# A minibinder against a FecR domain-containing protein

A loop methionine, with a leucine beside it, marks this site on a FecR domain-containing protein from Hyphomicrobiales.

Target sequence: MPNRTWITRFVVDRRGFFYAAIGAILPALKIRPASAAEEVGSVQEVKGDAFAEAEGRRRNLQRSAPLFLKDIVATGPDARLVLHLGSATTLQLGSSARLTIDRFLVNVGGDITLQSGPILFDRSEDAAPVDMQFHGSFGLIAVRGTRFFAGPSAGVFGVFVARGAVTVSAAGTEVVVRAGEGTNIPLMGGAPSAPTPWGAERIRNAMQSVQ

Starting binder, 66 residues: SEEEEEERREERRLAREARALAKELLAAGKITPQQYENVKKIMKKKGQGPAFYREFLAQLRNTAAQ

Predicted starting complex, target first:
């Protein structure tokens, strides 16, 4: 049986991704580089259970764990998770949150699908603003250089802005939510309410849900 | 894995419950026909996680209480 020199490499390197003994097909025994997932950030802090999913595989998230483009990131029922995206963006996830990092380019921005919150997004004031979009069944949240909350609040989906402004678009309606204000989407697929100031207790509860 | 299968079962159960409640709300005049169709469309989404469906069901229950 001729050995095409591949035995030396098949069982020794997971990055070479060959764990086969003898194949029924003579695959091209060239090591095909797997598409390396692009690293976009890391876990700053975690309390409770948090995981990422990529390509059908789950991995637990611990402090300093890398995050990659297309990761689905999720938290358990009593968890808190703090992520860094690039050097200047922090994303906090509260309990039972789930999101997908669809796109992120340092100093440009990105796209996140938010399946469930609560989350708190913060772009450092010391950094150049970037354009982020948060998509979900609620609609679209478009942001540039803000600090904002999105997720369950007071029985509805709420968006509150602590710093800056965001645009919330849903059901053919667009509102601009400014610092100190929030909007409600009482039923996903419906229109956002006219922005109004949130009371201190509601703000406190929202922040506690992610911190 | 077994955990992922349990999550999908829970998602399907929650989605059925949400559709049933939305039908009741439509009949009671508490949501519009367009809102009902949106609920059905949203409940067909996959891979959202059980919390997504729990959040939406809570929204429907909140609507029912008004």
């Amino acid at each position: 049986m001729p050995n095409r020199t591949w035995i030396t490499r098949f069982v020794v390197d997971r990055r070479g991704f060959f764990y086969a003994a003898i194949g029924a097909i003579l695959p091209a025994l060239k090591i095909r580089p797997a598409s390396a997932a692009e690293e976009v950030g890391s876990v700053q802090e975690v309390k409770g259970d948090a995981f990422a999913e990529a390509e059908g595989r789950r991995r637990n998230l611990q402090r300093s764990a890398p995050l990659f483009l297309k990761d689905i990131v999720a938290t358990g029922p009593d968890a808190r998770l703090v992520l860094h995206l690039g050097s200047a963006t922090t994303l906090q996830l509260g309990s039972s949150a789930r999101l997908t990092i669809d796109r992120f380019l340092v100093n440009v921005g990105g796209d996140i699908t938010l399946q469930s919150g609560p989350i708190l997004f913060d772009r450092s004031e010391d950094a150049a603003p970037v354009d982020m979009q948060f998509h979900g069944s609620f609609g679209l949240i478009a942001v540039r250089g803000t600090r904002f909350f999105a997720g369950p609040s007071a029985g509805v989906f709420g968006v509150f802005v602590a710093r800056g402004a965001v645009t919330v678009s849903a059901a053919g309606t667009e509102v601009v939510v400014r610092a100190g204000e929030g909007t409600n989407i009482p039923l996903m697929g419906g229109a956002p309410s006219a922005p109004t100031p949130w009371g201190a207790e509601r703000i406190r509860n929202a922040m506690q849900s992610v911190q | 894995s077994e955990e992922e299968e349990e999550e999908r079962r829970e998602e399907r159960r929650l989605a059925r419950e949400a559709r049933a409640l939305a039908k009741e709300l439509l009949a009671a005049g508490k949501i519009t026909p367009q809102q009902y169709e949106n609920v059905k469309k949203i409940m067909k989404k996959k891979g959202q996680g059980p919390a997504f469906y729990r959040e939406f069901l809570a929204q429907l229950r909140n609507t029912a209480a008004q």

All structures and outcomes here were computed, not measured. The binder's third helix initially lay against target L187 and M188 and nearby strands, while its first helix reached target E53 and R58. Each trial changed the parent sequence, meaning the best design up to that point.

## Trial 1: F52L/Q59M

Relative to the parent sequence, F52L/Q59M was predicted to bind far worse. In helix 3, binder F52 had touched target S137 and M188, while Q59 lay along target P186 to M188 and hydrogen-bonded to the M188 backbone. Methionine lacks glutamine's amide, which may explain why the variant could not be placed reliably.

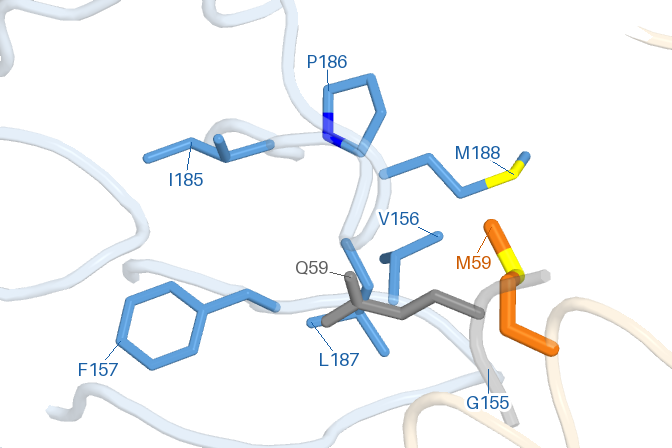
Q59M, old side chain gray and new orange, with target residues including P186, L187 and M188 in blue. The close-ups each come from a single predicted structure, whose polar contacts are dashed; the description keeps to bonds found in a majority of the models.

## Trial 2: F52L/Q59K

Much weaker binding was computed for F52L/Q59K. No dependable complex emerged. Lysine may be a poor substitute for the amide at the target M188 backbone, although F52L could again share the blame.

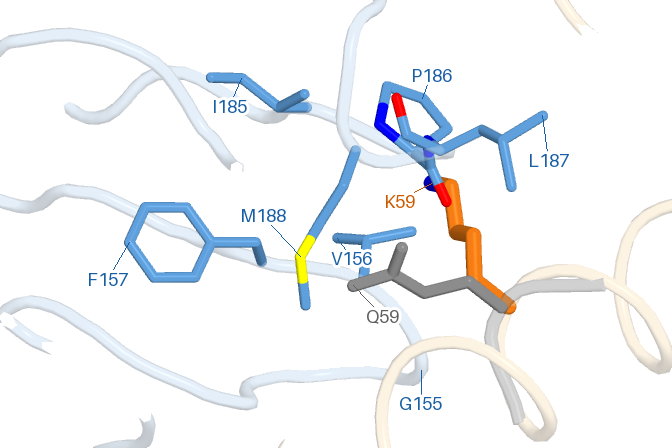
Q59K, overlaid on the parent pose, near target P186, L187 and M188.

## Trial 3: Q48D/Q59Y

Against the parent sequence, Q48D/Q59Y lost heavily on predicted affinity. Binder loop residue Q48 had rested against target Q115. A charge there, a bulky ring at 59, or both could account for the variant's uncertain placement.

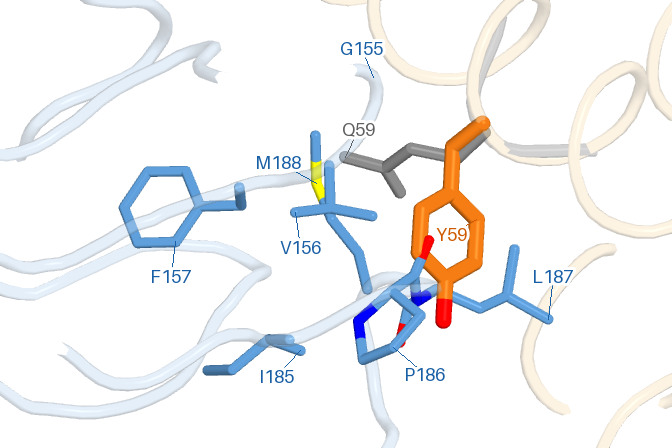
Q59Y, overlaid on the parent pose, near target F157 and I185 to M188.

## Trial 4: A51L/Q59N

The modelled binding outlook for A51L/Q59N was strongly negative. The binder found no convincing position. Asparagine keeps the amide but may fall short of the target M188 backbone, while leucine may crowd target S96, which A51 had touched from helix 3.

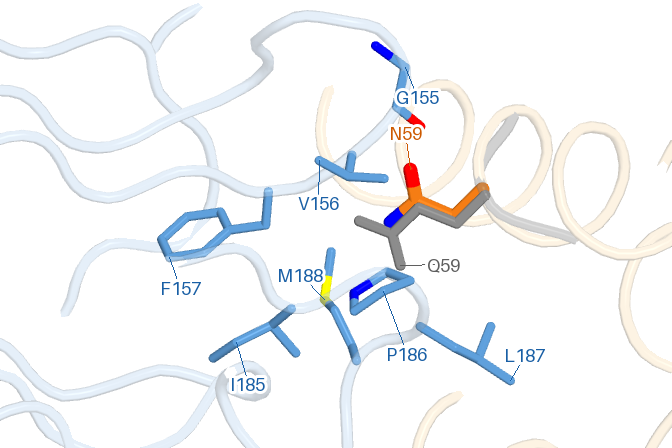
Q59N, overlaid on the parent pose, near target P186, L187 and M188.

## Trial 5: F52M/T63I

Introduced into helix 3, F52M/T63I improved predicted binding and was carried forward. Binder M52 kept contact with target M188 and exchanged S137 for Q115. Binder T63 had lacked a steady partner, whereas I63 met target L187, plausibly extending the hydrophobic interface.

Binder E7 also gained a salt bridge to target R98, N38 a hydrogen bond to the target G189 backbone, and E55 contact with target M188. Neither change was tested alone.

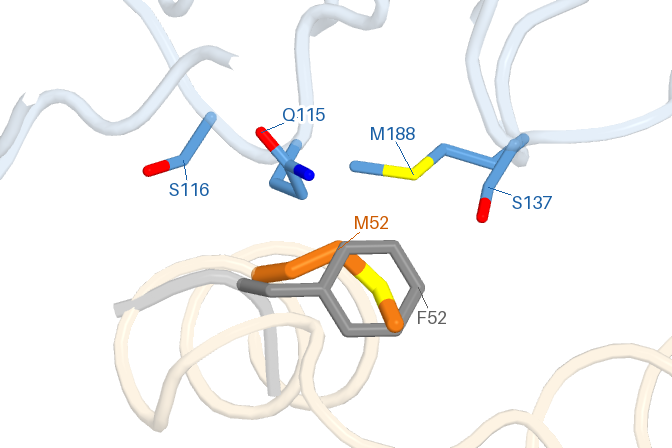
F52M with target Q115, S116, S137 and M188.

## Trial 6: E4D/Q48N

The E4D/Q48N variant was expected to bind less tightly than the parent sequence. In helix 1, D4 remained near the like charge of target E53 but added a salt bridge to target R58. Binder N48 still touched target Q115. These contacts did not explain the loss.

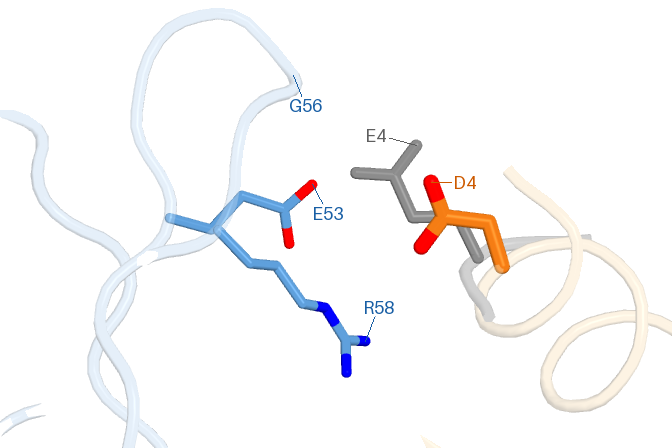
E4D with target E53, G56 and R58.

## Trial 7: E4I/A51N

Relative to the parent sequence, E4I/A51N was predicted to bind better, and it became the new parent. Binder I4 settled against target E53 and G56, perhaps replacing charge repulsion with useful packing. N51 touched target S96 as alanine had, and its contribution could not be separated.

Among other shifts, binder Q48 gained a backbone hydrogen bond to target R98, while binder E7 lost its bridge to that arginine and approached target E53.

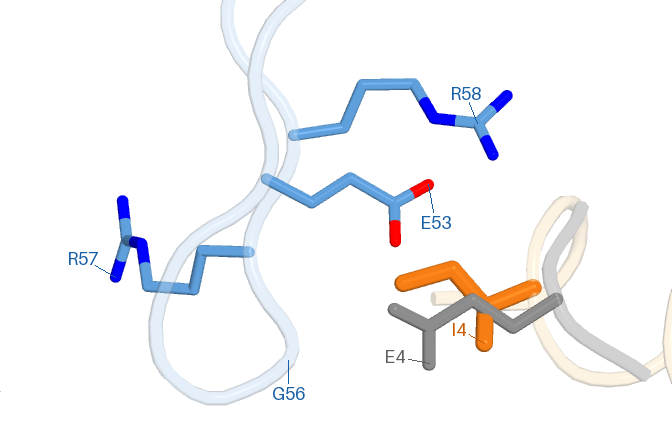
E4I with target E53, G56, R57 and R58.

## Trial 8: M52N/I63F

Far weaker binding was computed for M52N/I63F. Binder N52 added a hydrogen bond to the target Q115 backbone, and F63 met target M188 instead of L187. Binder I31, N38 and V39 gained contacts with M188, but I42 lost its own and Q59 lost its hydrogen bond there. This rearrangement apparently cost more than it supplied.

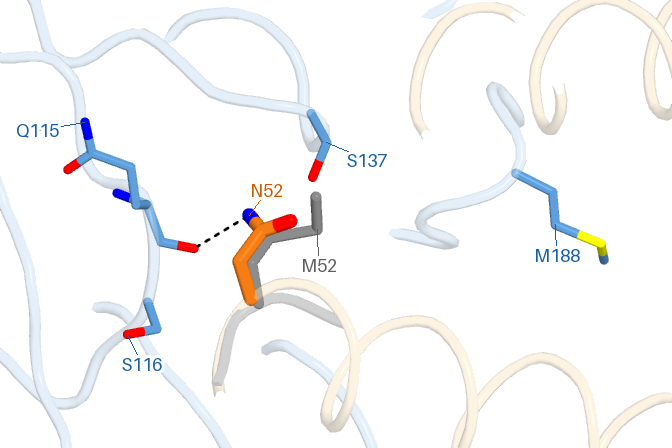
M52N with target Q115, S116, S137 and M188.

## Trial 9: G47N/F56M

Against the parent sequence, G47N/F56M won on predicted affinity and was kept. Binder loop residue G47 had only grazed target R98, whereas N47 hydrogen-bonded to it. In helix 3, M56 retained target M188 but gave up L187, while in helix 2 V39 gained contact with target L187 and N38 with G189. The new bond, methionine's flexibility, or both may have helped.

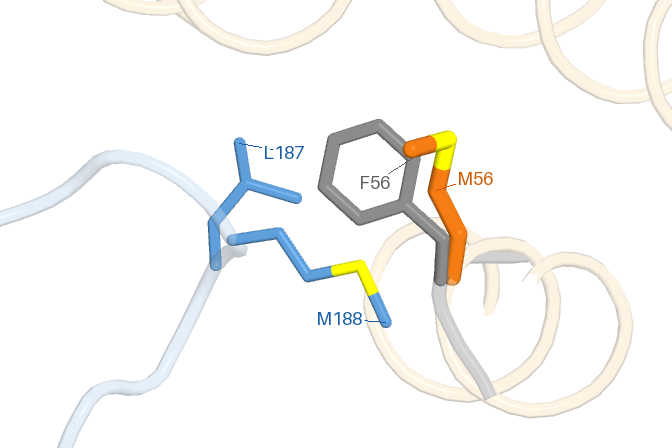
F56M with target L187 and M188.

## Trial 10: G49R/Q59L

The computed binding outlook for G49R/Q59L was strongly negative. No reliable placement was found. Leucine cannot reproduce the side-chain hydrogen bond to target M188, and arginine in the binder's loop may repel target R98, which G49 had brushed.

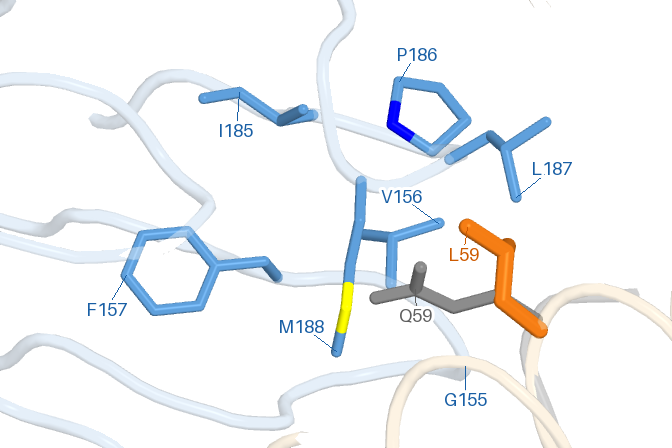
Q59L, overlaid on the parent pose, near target P186, L187 and M188.

## Trial 11: I4M/M52V

Introduced together, I4M/M52V was about neutral for predicted binding and was not adopted. Binder M4 kept target E53 and G56 and traded R57 for R58. V52 held target M188 but lost Q115. Both positions seemed to tolerate another nonpolar side chain, unless opposing effects cancelled.

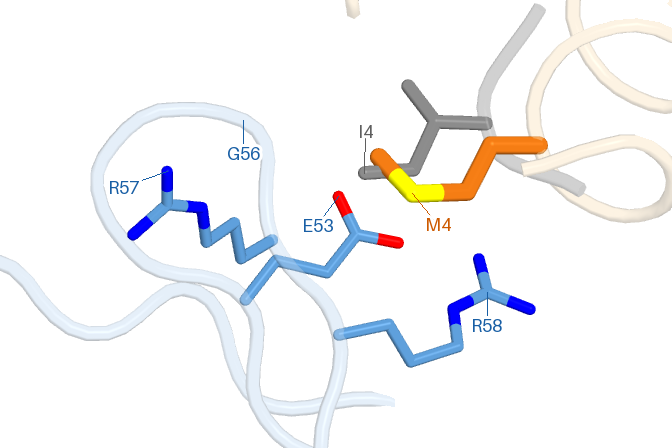
I4M with target E53, G56, R57 and R58.

## Trial 12: Q35F/Q48H

The Q35F/Q48H variant was expected to bind much less tightly than the parent sequence. In helix 2, F35 kept target L187 and added G189, but H48 only skimmed target R98 and Q115. Binder V39, N51 and M52 lost target L187, S96 and Q115 respectively. Despite gains elsewhere, one or both rings may have disturbed the fit.

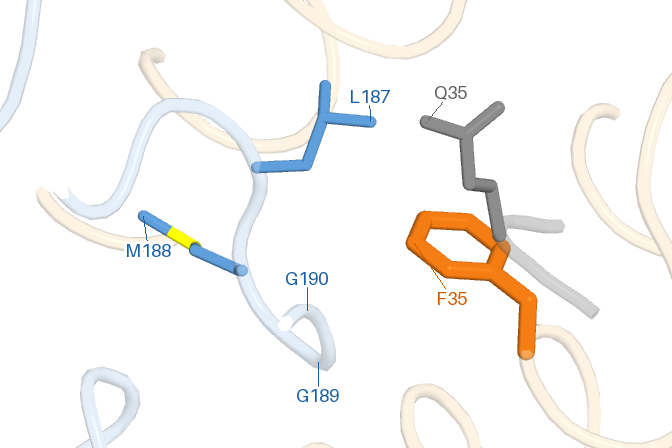
Q35F with target L187 to G190.

## Trial 13: E7Y/E55G

Relative to the parent sequence, E7Y/E55G was predicted to bind far worse. Binder E7 had formed a salt bridge with target R58. E55, in helix 3, had lain against target S116 and P152 and hydrogen-bonded to the G117 backbone. Either loss, or glycine's tendency to loosen helices, could explain the lack of a dependable complex.

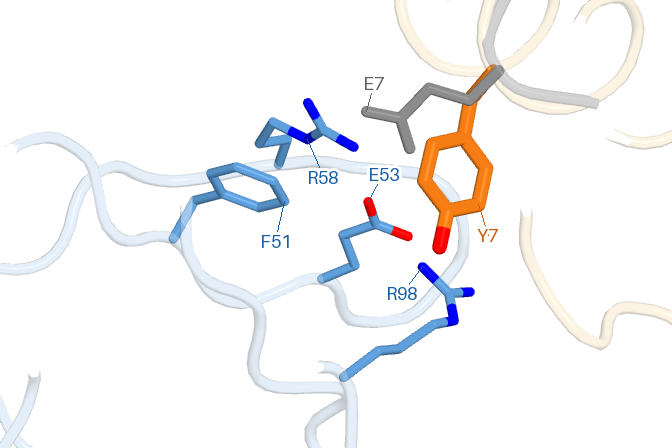
E7Y, overlaid on the parent pose, near target F51, E53, R58 and R98.

## Trial 14: I31V/L60E

Much weaker binding was computed for I31V/L60E. Binder L60 in helix 3 had leaned on target L187, which loop residue I31 grazed. Neither replacement made steady contact, and the binder sat differently. A charge facing that leucine seemed the likelier cause.

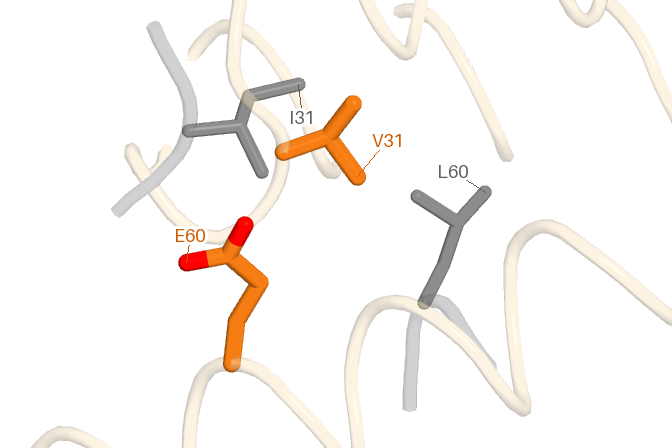
L60E and I31V, with the old binder overlaid on the new pose and no target residue near enough to draw.

## Trial 15: Q59E/L60A

Against the parent sequence, Q59E/L60A lost on predicted affinity. Binder E59, similar in shape to glutamine, hydrogen-bonded to the backbones of target L187 and M188. However, binder A60, Q35 and V39 shifted from L187 to M188, and I42 lost M188. Poorer coverage of the leucine or the cost of burying a charge may have been responsible.

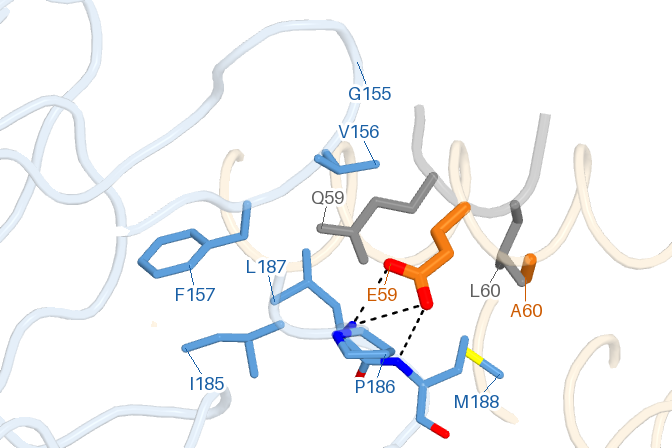
Q59E and L60A with target G155 to F157 and I185 to M188.

## Trial 16: N38D/E55H

The modelled binding outlook for N38D/E55H was strongly negative. The variant's placement was uncertain. Binder N38 and E55 had hydrogen-bonded to the backbones of target G189 and G117 respectively. Aspartate lacks asparagine's donor group and histidine lacks glutamate's shape and charge, so either bond may have failed.

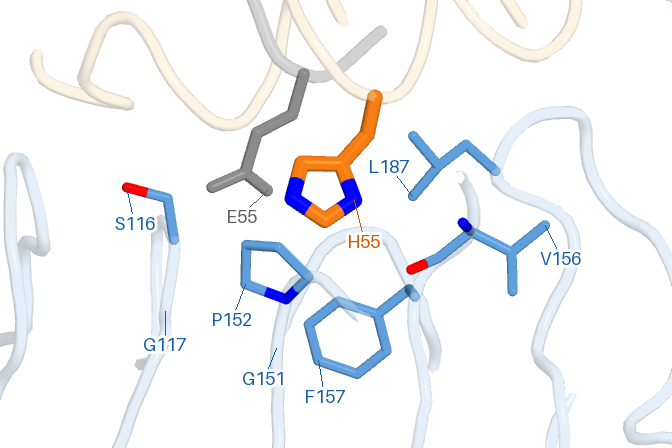
E55H with target S116, G117, P152 and F157.

## What the target wants from a binder

The best design came from trial 9. It carried E4I/G47N/A51N/F52M/F56M/T63I and was predicted to bind far better than the start.

Final sequence: SEEIEEERREERRLAREARALAKELLAAGKITPQQYENVKKIMKKKNQGPNMYREMLAQLRNIAAQ

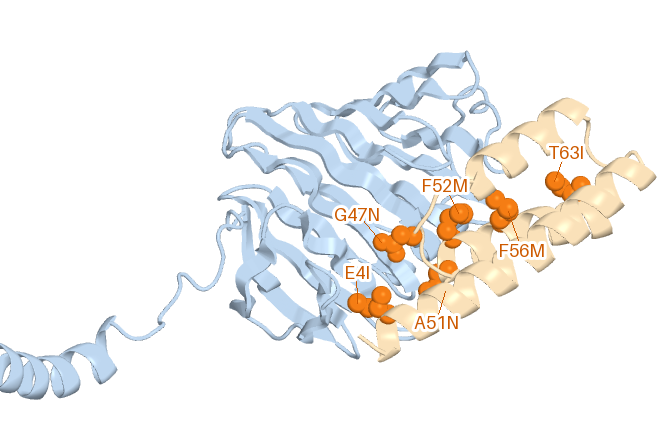
The final complex, target pale blue and binder pale orange, with side chains that differ from the start as orange spheres.

The predictions favored nonpolar side chains around target L187 and M188, supplied by binder V39, I42, M52, M56, L60 and I63. They also favored keeping binder Q59, E55 and N38, which hydrogen-bonded to the target backbone. Every variant replacing Q59 fared worse, and only the glutamate variant retained a reliable placement. At the edges, they favored isoleucine or methionine at 4 beside target E53, glutamate at 7 by R58, asparagine at 47 by R98, and glutamine at 48 by Q115.

The predictions argued against a charged or small residue at 60, an acid at 4, and new contacts gained by unsettling the fit around the target's leucine and methionine. Because all changes came in pairs, each single-position preference remains an inference.